# Antibody variants against S-adenosylmethionine decarboxylase proenzyme

The target is S-adenosylmethionine decarboxylase proenzyme from Katanobacteria.

Target sequence: MKIKKYHQIFDIDNCNKNIKDDQILRDTLQKIAAEVGTKVSEGPVNEECSPENSGYSGLCVVEHARVALQASGETNTIHADIFSFKEWDKEKILKLLLDTFSTKTSEVKNKEMWWG

Starting antibody Fv, numbered sequentially along each chain: VH: EVQLVESGAEVKKPGSSVKVSCKASGYLSKNSVIHWVRQAPGQGLEWMGGIILLFDSTYYAQKFQGRVTITADESTSTAYMELSSLRSEDTAVYYCARSLLPQPGALDVWGQGTTVTVSS VL: QSALTQPASVSGSLGQSVTISCTGTSSDIGGDNKVSWYQQHPGKAPNLMIYETDRASGVSNRFSGSKSGNTASLTISGLQAEDEADYYCSSTGGGSNPVFGGGTKLTVL

Folding the sequences together gives this model.
């Protein structure tokens, strides 16, 4: 039986002020997890933010997938990391991230990998 | 500034395929999305599909799923759209257009259009 | 899927203002969905006029875009003869795929 494994990393720079809003970040993480997996079982897990670094680091575990979101208010950057045994709608995830966090000057970087 | 130049007009028979090219002049950023939009005579604009160069991934309107194939060749800065199983209602002008992330819905550069006529 | 709804035609006199509507669902136009507007003269490719409220490069400030609820609007003030064209709205809607409205023919009287 051949089971493919899929991994994708997004980086977005020059983000808007939403990158500093923990509730927006948490809500976004859960939306990505819902798009990638079938059922959210836990998350966010291990959220470490302090006022001086204006950061967020969250992880959702879902059936067949793991989704992480890392944000820095100091550099105005966001990093999304998606691993799944199933493909997902990459364009829909990209739209969500851009609509929520980007500005006109943002650039997007992407790495994808699959094997199995 | 990027300009898009499409291949020349084509006359095709029903049941055949057509492949239209769209060549970008100048540098085409990885943050570019190439869209294909057609317009039948006297009709409105109809989005067919696109390719996000960042992912090298394609996405298609449901109406065209299974009949359209969109590709890109980075070495030549050229995108292609192939439409198979042509019918007379596929007679239209086919445009390529570019948007630039993070504004994928802003189609700010358009090709001149390629007329495809499907007749027996 | 269904196209966004635009009136088939609108008309206005030179110097007047007109508004072209584009109506969808909450998943098409509503919320954070981005709407764009295109002008097309006969025999020419479309031109981007407005993305959300931002005018494309070289577009007159007589053109403005707005959105309320599930309806986006393109307003053209100080109508000129060259404004006579077809106008299309577009949105990525609830899916990731752009969709166009049916188009509106603007006649300048």
């Amino acid at each position: 039986m051949k089971i493919k494994k899929y991994h994708q990393i997004f980086d977005i720079d020059n983000c808007n002020k939403n990158i500093k809003d923990d509730q927006i970040l948490r809500d976004t993480l859960q939306k990505i997890a819902a798009e990638v997996g079938t059922k959210v079982s836990e998350g966010p897990v291990n959220e470490e933010c302090s006022p001086e670094n204006s950061g967020y680091s969250g992880l959702c575990v879902v059936e067949h997938a793991r989704v992480a979101l890392q944000a820095s208010g100091e550099t105005n950057t966001i990093h999304a990391d998606i691993f799944s045994f199933k493909e997902w709608d990459k364009e829909k995830i990209l739209k969500l991230l851009l609509d929520t966090f980007s500005t006109k000057t943002s650039e997007v970087k992407n790495k994808e990998m699959w094997w199995g | 500034e990027v300009q898009l130049v499409e291949s020349g007009a084509e006359v095709k028979k029903p049941g055949s395929s057509v492949k239209v090219s769209c060549k970008a002049s100048g540098y085409l950023s990885k943050n570019s999305v190439i869209h294909w939009v057609r317009q039948a005579p006297g009709q409105g604009l109809e989005w067919m599909g696109g390719i996000i160069l960042l992912f090298d991934s394609t996405y298609y309107a449901q109406k065209f799923q299974g009949r359209v194939t969109i590709t890109a060749d980075e070495s030549t800065s050229t995108a292609y759209m192939e439409l198979s199983s042509l019918r007379s209602e596929d007679t239209a002008v086919y445009y390529c257009a570019r948007s630039l992330l993070p504004q994928p819905g802003a189609l700010d550069v358009w090709g001149q259009g390629t007329t495809v006529t499907v007749s027996s | 899927q269904s196209a966004l709804t635009q009136p088939a035609s609108v008309s206005g006199s030179l110097g007047q203002s007109v508004t072209i509507s584009c109506t969808g669902t909450s998943s098409d136009i509503g919320g954070d969905n981005k709407v764009s507007w295109y002008q097309q003269h006969p025999g020419k490719a479309p031109n981007l006029m407005i993305y959300e409220t931002d005018r494309a490069s070289g577009v007159s400030n007589r053109f403005s875009g707005s959105k309320s609820g599930n309806t986006a609007s393109l307003t053209i003030s100080g109508l000129q003869a060259e404004d006579e064209a077809d106008y299309y709205c577009s949105s990525t809607g609830g899916g990731s795929n752009p969709v166009f409205g049916g188009g509106t023919k603007l006649t300048v009287l």

Every structure and outcome here is computed, and none rests on a binding measurement.

## 1. VH Phe55

Q: What does isoleucine in place of VH Phe55 do?

A: It is predicted to improve binding and becomes the baseline. In CDR-H2, phenylalanine rests against target Phe10, Lys90, Leu94 and Asn110, where helix meets sheet. Isoleucine keeps those neighbours, adds target Glu91 and hydrogen-bonds to Lys90 through its backbone. The smaller side chain probably seats the loop better, although VH Leu101 loses target Leu94 and VL Asn33 loses target Lys95.

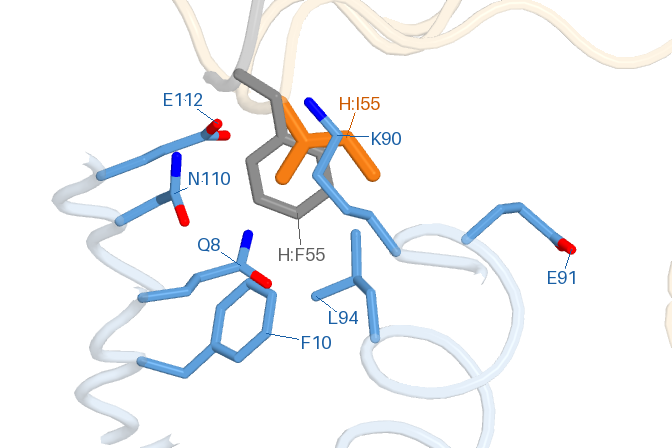
Isoleucine (orange) in place of VH Phe55 (gray), with target residues including Phe10, Lys90 and Leu94 (blue). Here and below, any dashes link polar atoms that lie close in one sampled model; the text follows the consensus of the predictions, so the two can differ.

## 2. VH Ile52, VH Ile55 and VL Asp54

Q: What about glutamate in place of VH Ile52, phenylalanine in place of VH Ile55 and proline in place of VL Asp54?

A: This mutant comes out far behind in the prediction. In the baseline, VH Ile52 touches target Glu91 and VL Asp54 forms a salt bridge with target Lys104. Charge repulsion and a missing bridge could both hurt, but the mutant cannot be placed reliably and no swap is isolated.

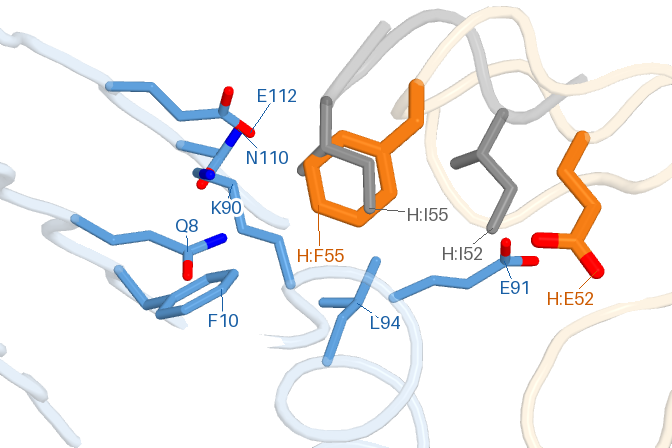
Phenylalanine in place of VH Ile55 and glutamate in place of VH Ile52, near target Phe10, Glu91 and Leu94.

## 3. VH Ile55, Ser99 and Gln103

Q: How does phenylalanine in place of VH Ile55 fare alongside threonine in place of VH Ser99 and glutamate in place of VH Gln103?

A: Together they are predicted to impair binding severely. Beforehand, VH Gln103 touches target Lys104, while VH Ser99 has no consistent partner. The new pose is uncertain, so contacts cannot apportion the blame.

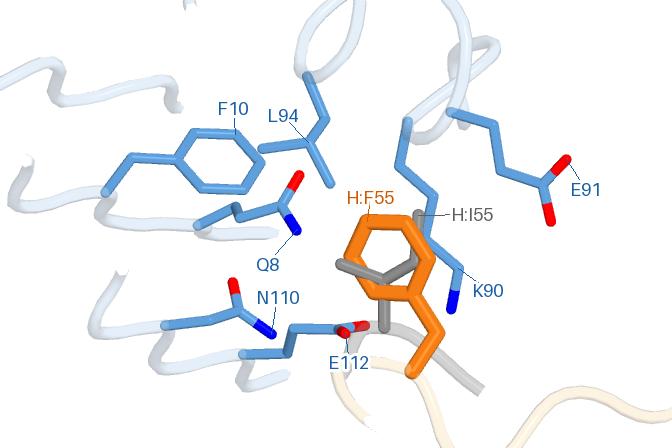
Phenylalanine in place of VH Ile55, near target Phe10, Lys90 and Leu94.

## 4. VH Ile55

Q: Does leucine in place of VH Ile55 matter?

A: The prediction is about level, and isoleucine stays. Leucine keeps the same neighbours and backbone hydrogen bond, suggesting that either aliphatic shape fits. Contacts gained elsewhere, including VL Lys34 against target Asp99, bring no clear advantage.

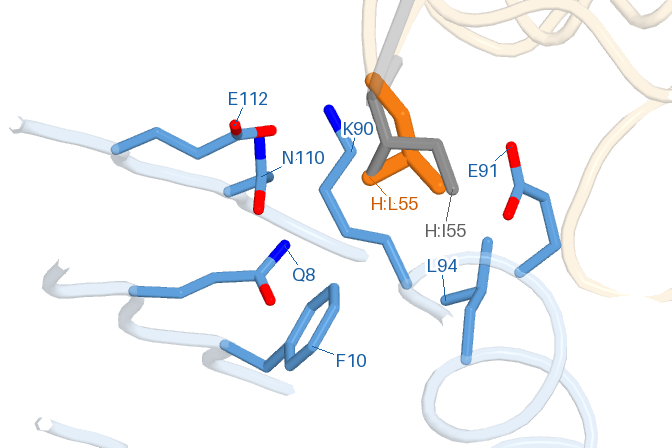
Leucine in place of VH Ile55, beside target Phe10, Lys90 and Leu94.

## 5. VH Tyr59

Q: What happens with isoleucine in place of VH Tyr59?

A: It comes out ahead in the prediction and joins the baseline. Both side chains lie against Glu91 on the target helix, so the contacts alone do not explain the gain.

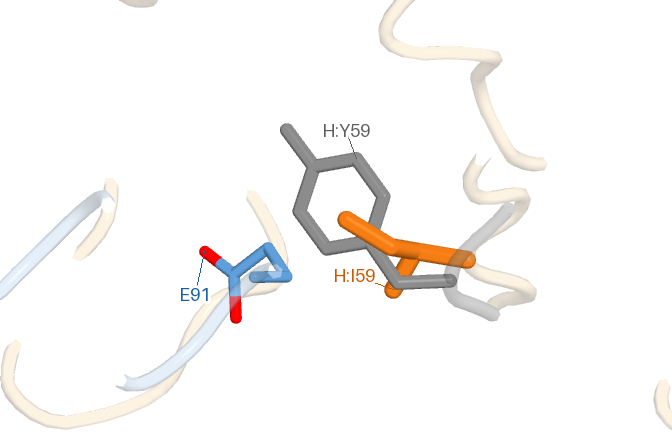
Isoleucine in place of VH Tyr59, beside target Glu91.

## 6. VH Ile55

Q: How does tyrosine in place of VH Ile55 perform?

A: It falls far behind in the prediction. No dependable pose emerges, but the large ring may crowd the space isoleucine occupies beside target Phe10 and Leu94.

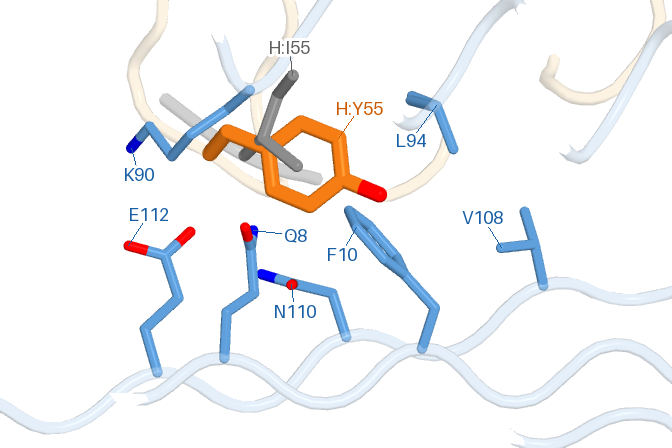
Tyrosine in place of VH Ile55, laid onto the baseline pose near target Phe10, Lys90 and Leu94.

## 7. VH Ile55

Q: What does phenylalanine in place of VH Ile55 do by itself?

A: The swap is predicted to impair binding greatly. This position loses its contact with target Glu91 and its backbone bond to target Lys90, while neighbouring VH Leu54 loses target Leu94 and a backbone bond to target Asn110. Despite gains elsewhere, including a hydrogen bond from VH Ser57 to Glu91, the ring seems to unsettle the loop.

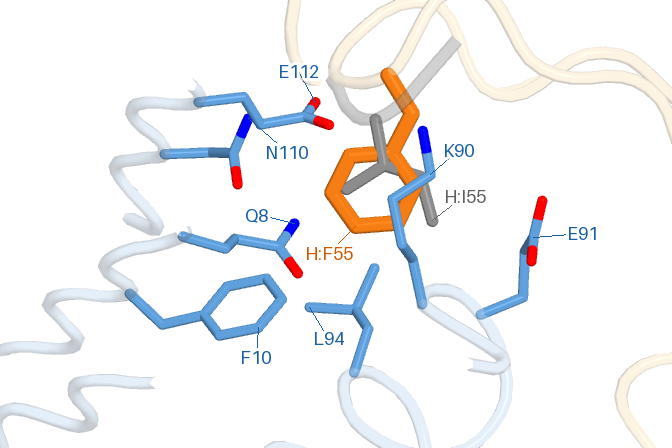
Phenylalanine in place of VH Ile55, with target Lys90, Leu94 and Asn110.

## 8. VL Gly93

Q: What follows from glutamine in place of VL Gly93?

A: Predicted binding is essentially unchanged, so glycine remains. This CDR-L3 glycine only grazes target Lys95, and glutamine finds no lasting partner, apparently adding nothing to the interface.

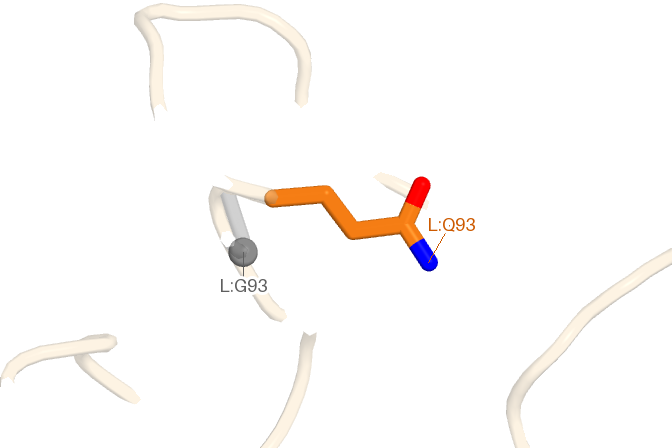
Glutamine in place of VL Gly93, with no target residue close enough to draw.

## 9. VH Asn31

Q: How about aspartate in place of VH Asn31?

A: The prediction puts it far behind. In CDR-H1, asparagine brushes target Glu107 and Val108. A negative charge near Glu107 may be repelled, though the mutant has no trustworthy pose to confirm this.

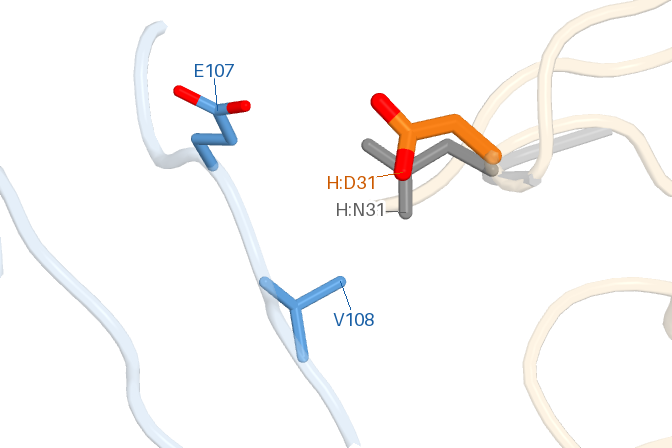
Aspartate in place of VH Asn31, laid onto the baseline pose beside target Glu107 and Val108.

## 10. VL Gly95

Q: What does phenylalanine in place of VL Gly95 change?

A: This swap is predicted to improve binding and is carried forward. Glycine scarcely reaches target Lys95, whereas the ring lies along target Glu91, Leu94, Lys95 and Leu98, plausibly covering a hydrophobic stretch of helix. VH Asn31 also gains a hydrogen bond to the backbone of target Val108, while VL Ser96 loses one to Glu91.

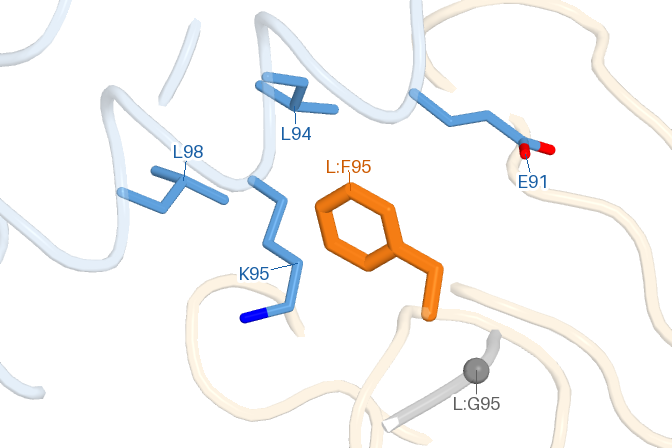
Phenylalanine in place of VL Gly95, with the old binder laid onto the new pose beside target Glu91, Leu94, Lys95 and Leu98.

## 11. VH Ile55

Q: Where does asparagine in place of VH Ile55 rank?

A: It lands far behind in the prediction, without a reliable pose. Asparagine is similar in size but polar, so it probably suits target Phe10 and Leu94 poorly.

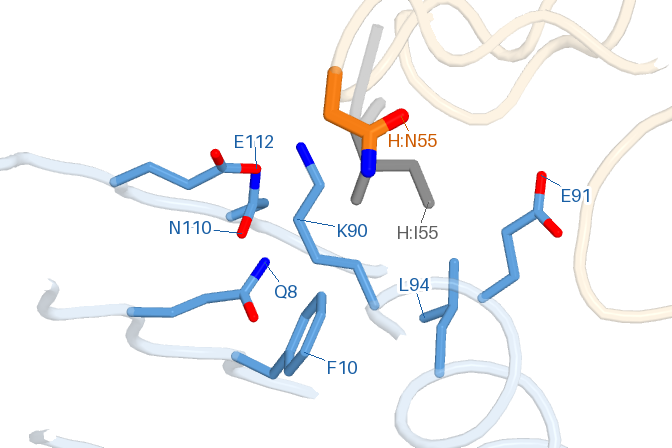
Asparagine in place of VH Ile55, laid onto the baseline pose near target Phe10, Lys90 and Leu94.

## 12. VL Phe95

Q: What is the effect of lysine in place of VL Phe95?

A: It is predicted to impair binding. The ring's contacts along the helix disappear, lysine makes no stable replacements, and VH Asn31 loses its hold on target Val108. Lost hydrophobic cover is a likely cause, perhaps compounded by repulsion from the target's own Lys95.

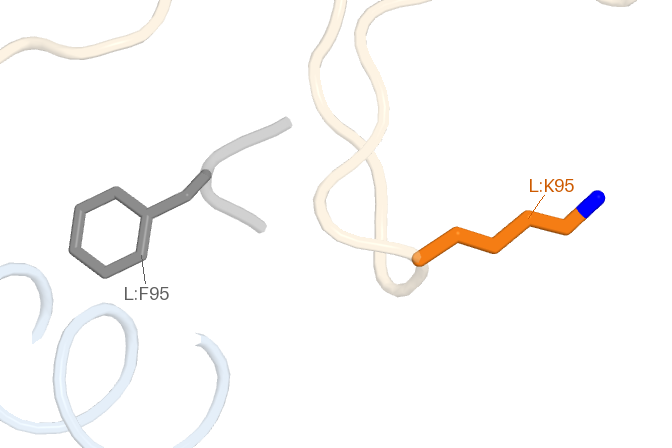
Lysine in place of VL Phe95, with the old binder laid onto the new pose and no target residue close enough to draw.

## 13. VH Pro102

Q: How does glutamine in place of VH Pro102 compare?

A: The two roughly tie in the prediction, and proline stays. In CDR-H3, proline sits against target Leu98, Ser102 and Lys104; glutamine instead hydrogen-bonds to the backbone of target Ser106. VH Leu101 gains target Leu94 while VH Ile59 loses target Glu91, so the trades may cancel.

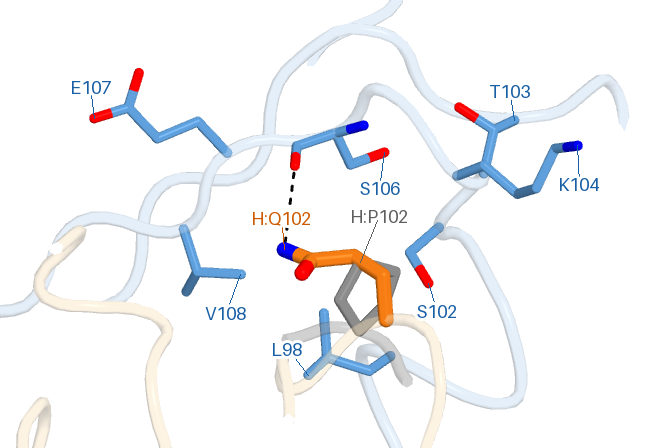
Glutamine in place of VH Pro102, near target Leu98, Lys104 and Ser106.

## 14. VH Ile55

Q: With VL Phe95 present, what does tyrosine in place of VH Ile55 do?

A: It comes out behind in the prediction. Tyrosine hydrogen-bonds to target Glu91 but gives up target Leu94 and the backbone bond to target Lys90. VH Leu54 also loses Leu94 and its backbone bond to target Asn110, again suggesting that a ring displaces the loop.

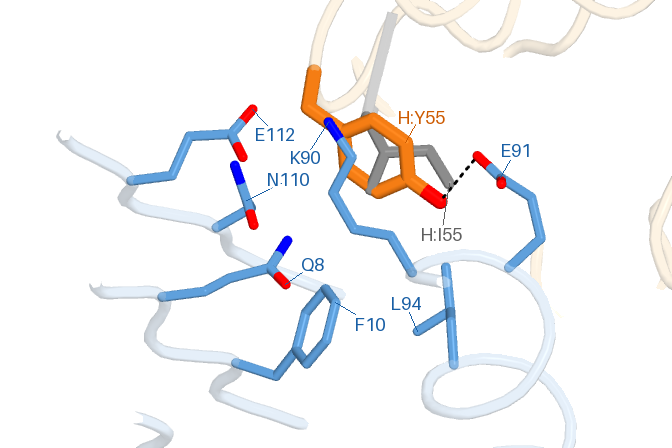
Tyrosine in place of VH Ile55, with target Phe10, Glu91 and Asn110.

## 15. VH Ser57, Ile59 and Pro102

Q: What comes of lysine in place of VH Ser57, asparagine in place of VH Ile59 and threonine in place of VH Pro102?

A: The combination is predicted to improve binding, and all three are kept. At target Glu91, lysine replaces serine's hydrogen bond with a salt bridge, and asparagine replaces isoleucine's packing with a hydrogen bond. Threonine leaves target Leu98 and Ser102 to lie along target Thr103, Lys104 and Ser106, hydrogen-bonding to the Lys104 backbone. Better polar pairing may outweigh VH Ile55's lost bond to target Lys90, but no single swap can take the credit.

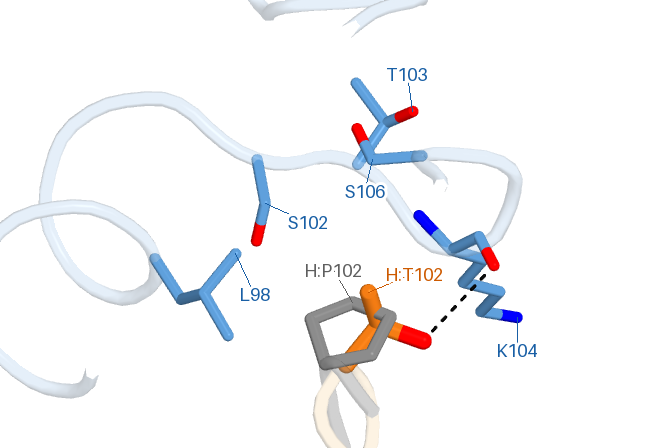
Threonine in place of VH Pro102, beside target Thr103, Lys104 and Ser106.

## What this target wants

Mutant 15 is the best overall, far ahead of the starting design in the prediction, with a confidently modelled interface. It carries VH Ile55, Lys57, Asn59 and Thr102, plus VL Phe95.

Final sequence: VH: EVQLVESGAEVKKPGSSVKVSCKASGYLSKNSVIHWVRQAPGQGLEWMGGIILLIDKTNYAQKFQGRVTITADESTSTAYMELSSLRSEDTAVYYCARSLLTQPGALDVWGQGTTVTVSS VL: QSALTQPASVSGSLGQSVTISCTGTSSDIGGDNKVSWYQQHPGKAPNLMIYETDRASGVSNRFSGSKSGNTASLTISGLQAEDEADYYCSSTGGFSNPVFGGGTKLTVL

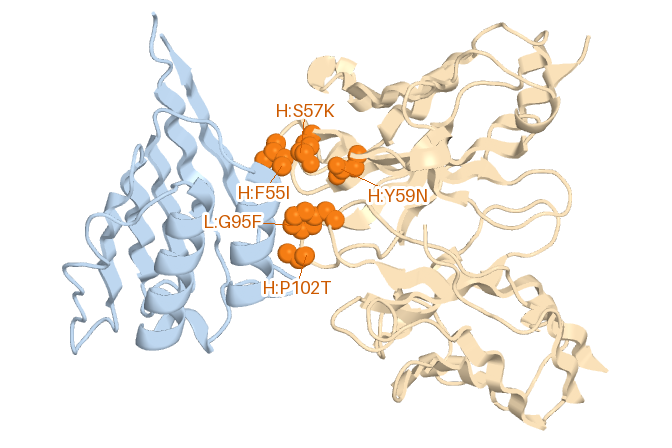
The final complex, with the target pale blue, the binder pale orange and side chains that differ from the start as orange spheres.

The predictions favor hydrophobic cover around target Phe10, Leu94 and Leu98: isoleucine or leucine at VH 55 and phenylalanine at VL 95, accompanied by VH Leu54 and Leu101.

Around that patch, they favor polar partners, tested only as a set: VH Lys57 and Asn59 for target Glu91, and VH Thr102 for the target loop's backbone. The final model also has VH Asn31 bonded to the backbone of target Val108, and VL Asp54 paired with target Lys104.

They disfavor phenylalanine, tyrosine or asparagine at VH 55, aspartate at VH 31 and lysine at VL 95. The likely lesson is to match size as well as hydrophobicity in the core, and to keep like charges apart around it.